# A nanobody meets a DUF695 protein

The target is a DUF695 domain-containing protein from Hyphomicrobiales, possibly one domain of a longer chain.

Target sequence: MRRKGELSRAAIDHGWPFQVALPTEDERGERLRFDRDAERFCRGLHLSLAPRQHHVCRDDKWWTIYCFAEAEHAERFRKAFDGVPFDPRERGKGRSWMKWEASPKHRGP

Starting nanobody: QVQLQESGGGLVQPGGSLRLSCAASGSVSSIIATGWYRQPPGKQREWVATISRKGDLFYADSVKGRFAISRDNAKNTVYLQMNDLKPEDTAVYYCNARTRGISSWGQGTQVTVSS

The site is mostly helical. It includes the target's Phe34, Phe41, Leu45, Ala80 and Phe81, along with charged residues such as Glu25, Asp37, Lys79 and Asp82. Nanobody numbering is sequential along the chain.

All structures and binding changes here are computed predictions, not measurements. Each trial mutates the nanobody and is compared with the incumbent, the best design so far.

## CDR2 and its partners

Can Phe58Leu replace the ring that rests against the target's Phe41, Leu45, Arg76, Lys79 and Ala80? Predicted affinity is much lower, and no reliable binding pose emerges. Leucine is hydrophobic too, but probably cannot cover this broad patch as a flat ring does.

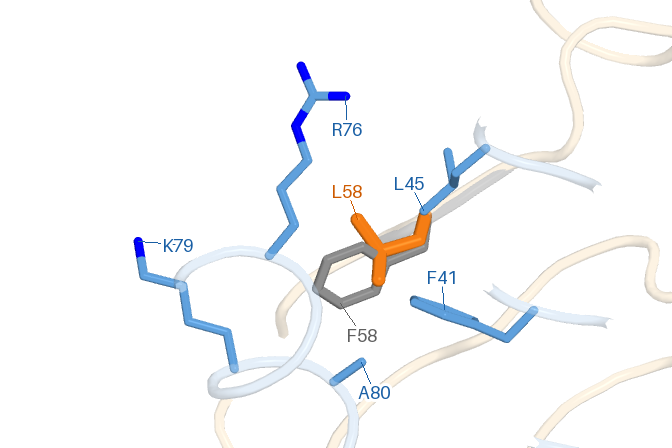
Phe58Leu overlaid on the earlier pose near Phe41, Leu45 and Ala80, with the old side chain gray, the new one orange and target residues blue. These views use one predicted model apiece and draw its polar contacts as dashes; the discussion ignores those that don't recur across predictions.

What about Thr50Leu + Ser52Leu? Thr50 only grazes the target's Phe41, and Ser52 its Lys79 and Ala80. Predicted affinity falls far below the incumbent's, and the complex becomes uncertain. Light contact need not mean spare room: either leucine may crowd the interface.

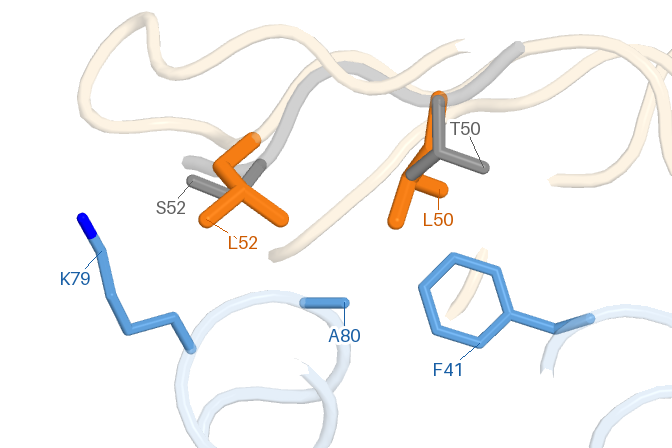
Thr50Leu + Ser52Leu beside the target's Phe41, Lys79 and Ala80.

How does Tyr59Phe + Ser103Lys fare? Tyr59 brushes the target's Leu45, while Ser103, in CDR3, has no steady partner. The pair has much lower predicted affinity and no dependable pose. The sparse original contacts do not explain why.

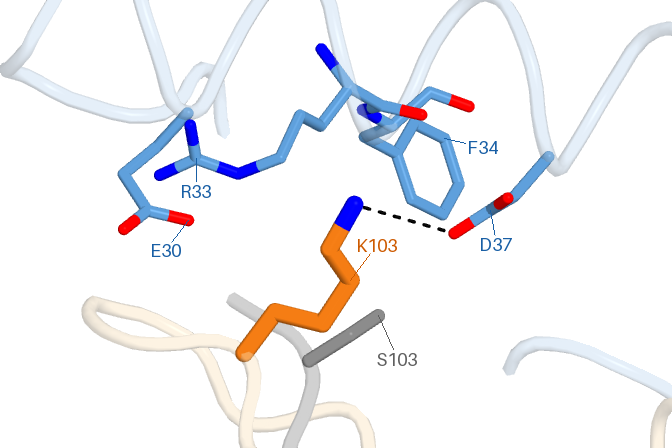
Ser103Lys near the target's Glu30, Phe34 and Asp37.

What does Phe58Ser + Gly101Phe do? It removes the ring from the target's Phe41 and Leu45 patch and adds one where glycine skims Pro23. Predicted affinity is again much lower, with the binding mode unresolved. Losing Phe58 could be enough, given the leucine result, though Phe101 may contribute.

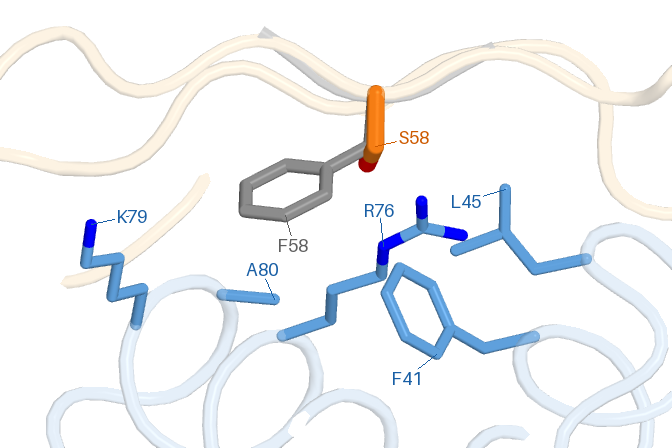
Phe58Ser overlaid on the earlier pose, facing the target's Phe41, Leu45 and Ala80.

Does Thr50Tyr + Ser52Asp suit the positions that lightly touch the target's Phe41, Lys79 and Ala80? Predicted affinity is far lower, and the nanobody cannot be placed with confidence. Aspartate could in principle pair with Lys79, but both replacements add bulk, so crowding is again plausible.

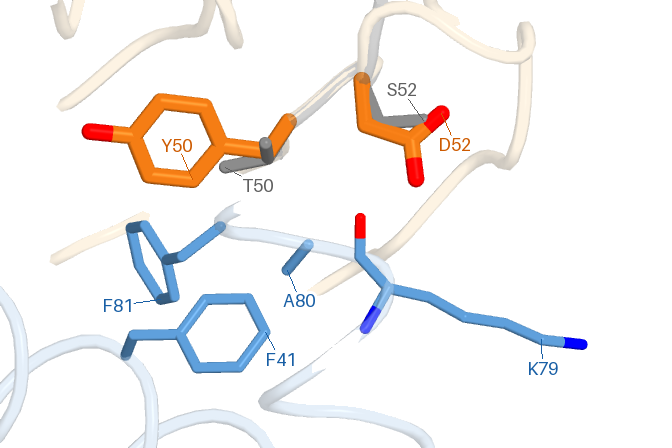
Thr50Tyr + Ser52Asp overlaid on the earlier pose near the target's Phe41, Lys79 and Ala80.

And Ser52Arg + Asp56Trp, where both original residues graze the target's Lys79? The result is much lower predicted affinity, without a trustworthy pose. Two large side chains may not fit, and trading an acid for a base could be unfavorable beside lysine. The nanobody remains unchanged.

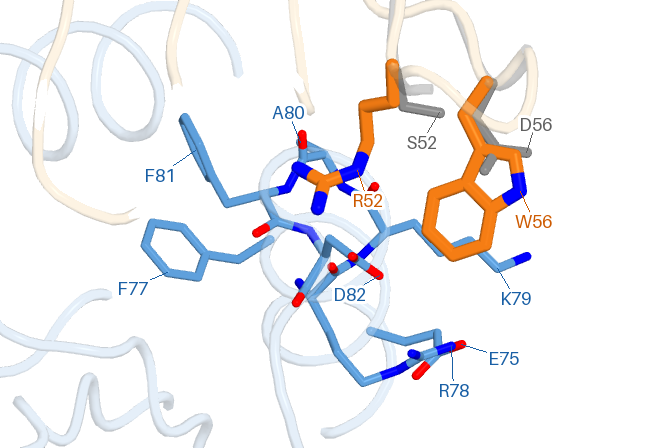
Ser52Arg + Asp56Trp overlaid on the earlier pose around the target's Lys79 and Ala80.

## CDR1 and CDR3

What comes of Ile32Val + Ile102Gln? Ile32 leans on the target's Phe81 and Asp82, while Ile102 makes no lasting contact. Predicted affinity is higher, and this becomes the incumbent. Val32 keeps the Asp82 contact, and a backbone hydrogen bond links Gln102 to the target's Glu25.

The nanobody's Arg45 and Arg53 also gain salt bridges to Asp37 and Asp82 respectively, although Arg45 nears the like-charged Arg40 and packing against the target's Gly44 and His46 thins. The gain may reflect a small shift of the whole interface, and neither mutation can claim it alone.

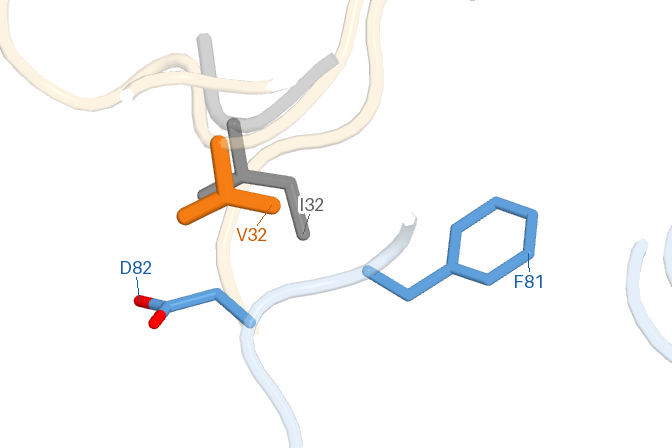
Ile32Val beside the target's Phe81 and Asp82.

Where does Arg98Gln + Ser103Arg lead? Arg98 forms a salt bridge with the target's Glu25, hydrogen-bonds to the Pro23 backbone and lies against Phe34. Ser103 now bonds to Glu25 too. Predicted affinity is much lower, and no convincing pose remains. Arginine may be too big at 103, or glutamine too polar beside Phe34.

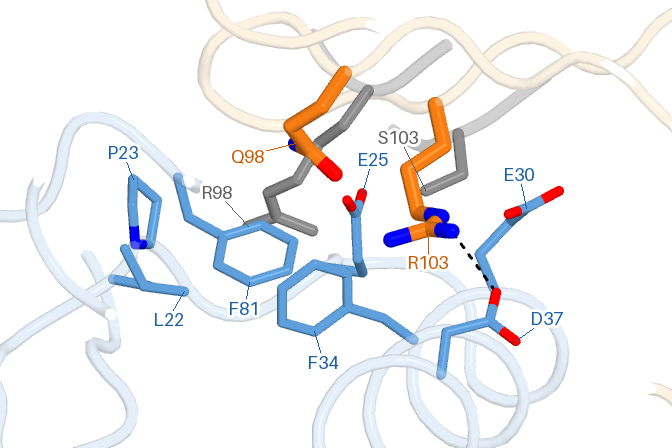
Arg98Gln + Ser103Arg among the target's Pro23, Glu25, Phe34 and Asp37.

What happens with Ala33Asn, whose original methyl group just reaches the target's Ala80 and Phe81? This single mutation gives higher predicted affinity and is carried forward. Asn33 hydrogen-bonds to the Ala80 backbone, and the nanobody's Val32 and Arg98 settle against Phe81, though Ser52 loses its packing on Ala80. The short amide probably anchors CDR1 to an exposed backbone group.

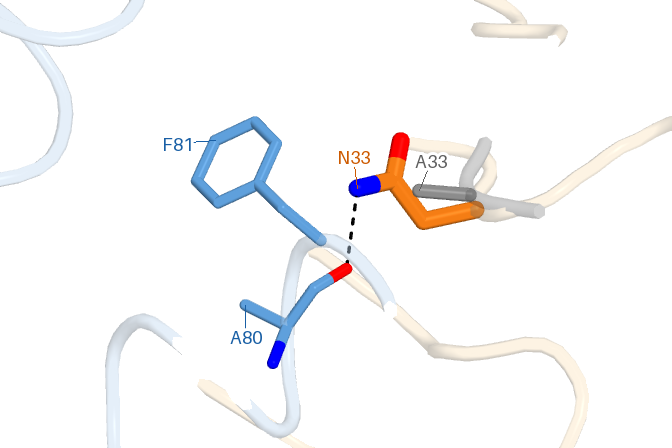
Ala33Asn next to the target's Ala80 and Phe81.

How about Asn33Lys + Tyr59Phe, replacing that bond to the target's Ala80 and the ring brushing Leu45? Predicted affinity ends up far lower, with no settled pose. Lysine may be too long to reproduce the bond, but Tyr59Phe has now appeared in two large losses and cannot be cleared.

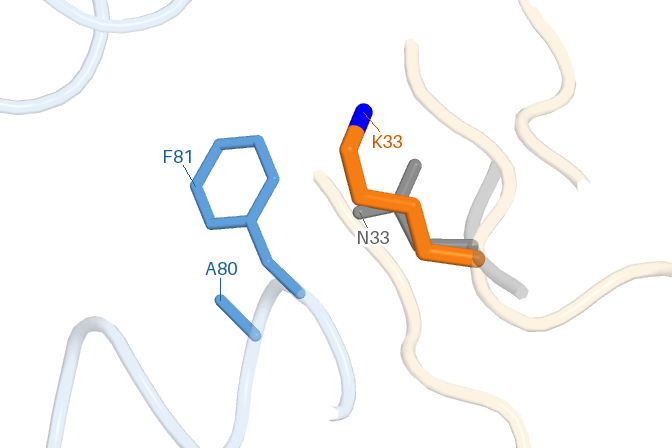
Asn33Lys facing the target's Ala80 and Phe81.

What does Arg98Met + Gly101Asn bring? Arg98 pairs with the target's Glu25 and touches Phe34 and Phe81, while Gly101 skims Glu25. Predicted affinity comes out higher, making this the new incumbent. Met98 nestles among the target's Phe34, Asp37, Ala38 and Phe81. Asn101 rests against Glu25, which also gains a hydrogen bond from Gln102.

Asn33 and Thr50 gain packing, while some framework contacts with the target's Asp37 and Arg40 disappear. A flexible hydrophobic chain plausibly suits the two phenylalanines better than arginine or glutamine, with polar neighbors attending to Glu25. Still, neither mutation is tested alone.

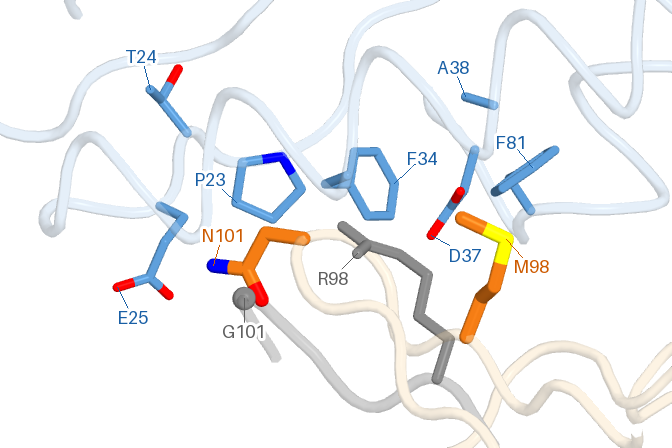
Arg98Met + Gly101Asn with the target's Glu25, Phe34, Ala38 and Phe81.

## Around Lys79, Leu45 and Ala80

Does Asp56Ser matter, given that the aspartate now lies against the target's Lys79? Predicted affinity is essentially unchanged, so the incumbent stays. Serine makes only slight contact with the lysine, and Met98 loses touch with Ala38. The charge at 56 appears to contribute little.

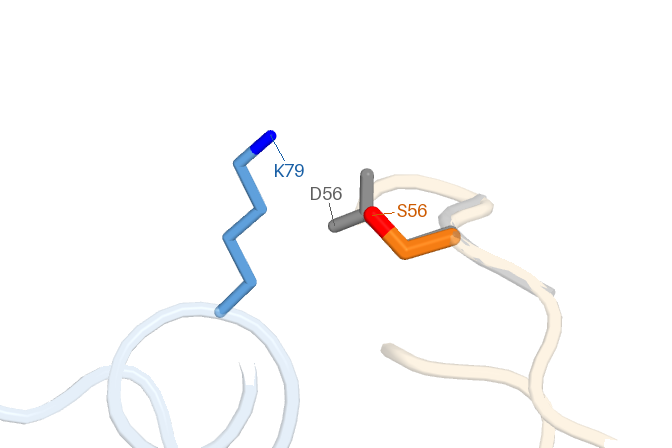
Asp56Ser beside the target's Lys79.

What of Tyr59Arg, at the ring that grazes the target's Leu45? Predicted affinity holds about level, and the mutation is not kept. Arg59 finds no steady partner, and Ser103 slips off the target's Phe34. Position 59 seems peripheral, which shifts suspicion toward the lysines in both Tyr59Phe pairs without proving the case.

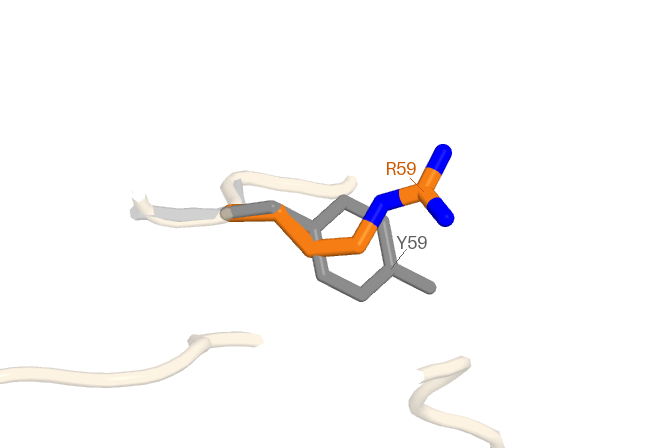
Tyr59Arg, with no target residue close enough to be drawn.

How does Val32Ile + Asp56Gln compare? Val32 touches the target's Phe81 and Asp82, and Asp56 its Lys79. Predicted affinity is lower. Gln56 still meets Lys79, but Ile32 keeps only Phe81. Asn33 packing on Ala80, Met98 packing on Ala38 and the Gln102 bond to Glu25 all go. Since position 56 tolerates serine, the extra bulk at 32 is a reasonable, unproven suspect.

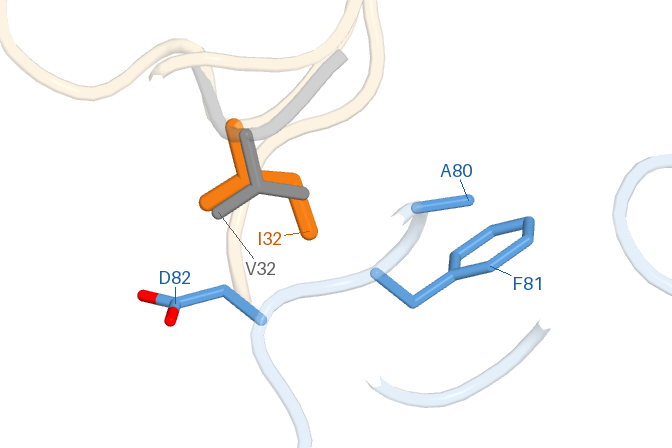
Val32Ile near the target's Ala80, Phe81 and Asp82.

What follows from Val32Tyr + Asn101Arg, with valine against the target's Phe81 and Asp82 and asparagine against Glu25? This pair also has lower predicted affinity. Tyr32 merely brushes Ala80 and Asp82, while Arg101 touches Glu25 without forming a salt bridge. Gln102 loses its Glu25 bond, and Ser103 its Phe34 contact. Either larger residue may unseat its loop.

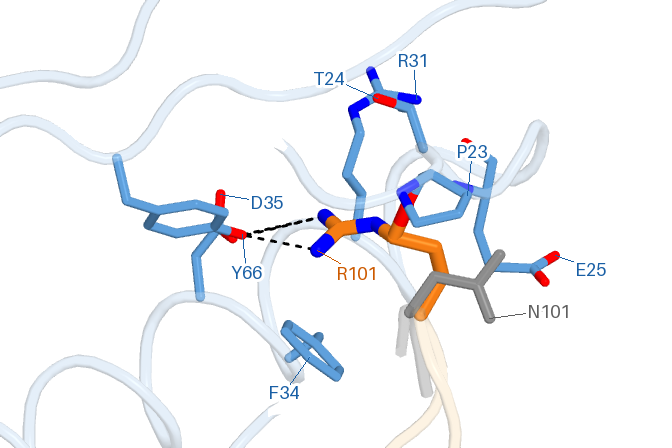
Asn101Arg near the target's Pro23, Glu25 and Phe34.

What is the effect of Asn33Ser + Tyr59His, where Asn33 bonds to the target's Ala80 and Tyr59 skims Leu45? Predicted affinity is lower than the incumbent's. His59 retains the faint contact, but Ser33 only grazes Ala80 and Phe81. Met98 leaves Ala38, though the nanobody's Arg45 regains a backbone bond with Arg40. Serine is probably too short to bond to Ala80 as asparagine does.

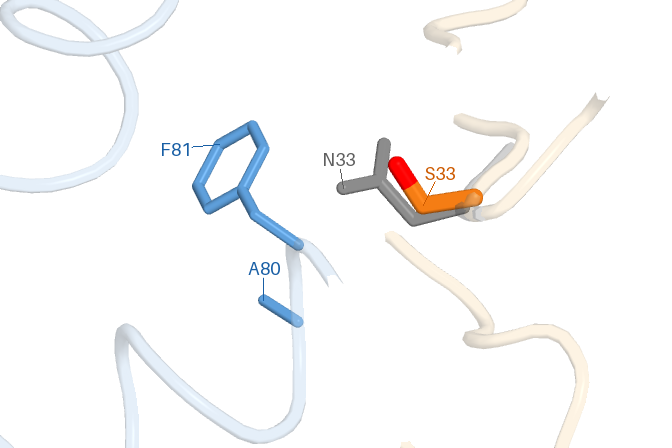
Asn33Ser beside the target's Ala80 and Phe81.

## What this target wants

The best design carries Ile32Val + Ala33Asn + Arg98Met + Gly101Asn + Ile102Gln. Its predicted affinity is much higher than the starting nanobody's, and its interface is modelled with confidence.

Final nanobody: QVQLQESGGGLVQPGGSLRLSCAASGSVSSIVNTGWYRQPPGKQREWVATISRKGDLFYADSVKGRFAISRDNAKNTVYLQMNDLKPEDTAVYYCNAMTRNQSSWGQGTQVTVSS

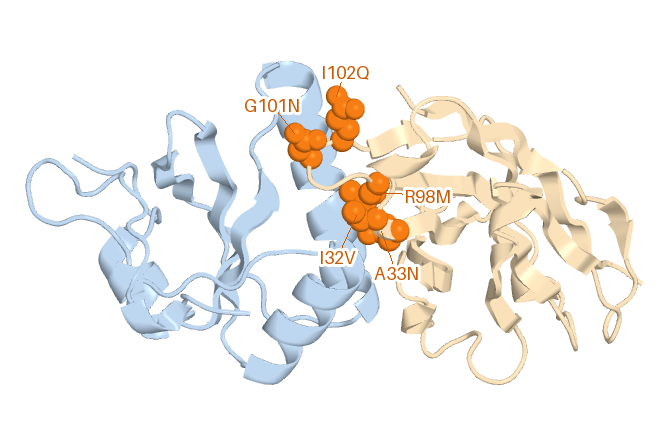
The whole final complex, with the target pale blue, the nanobody pale orange and the mutated side chains as orange spheres.

The predictions favor a hydrophobic center: Phe58, Trp47 and Thr50 around the target's Phe41, and Met98 between its Phe34 and Phe81. In CDR1, they favor compact valine at 32 and asparagine at 33, bonded to the Ala80 backbone. Polar contacts complete the interface, with Asn101 and Gln102 at the target's Glu25, Ser103 and Trp105 bonded to Asp37, and Arg100 bonded to the Asp82 backbone.

Positions 56 and 59 each tolerate at least one substitution. The predictions argue against shrinking Phe58, enlarging 32, 50 or 52, and placing long, positively charged side chains at 33 or 103. The evidence is firmest for Phe58 and Asn33, where single mutations isolate the effect. The other preferences rest on paired mutations and modelled contacts.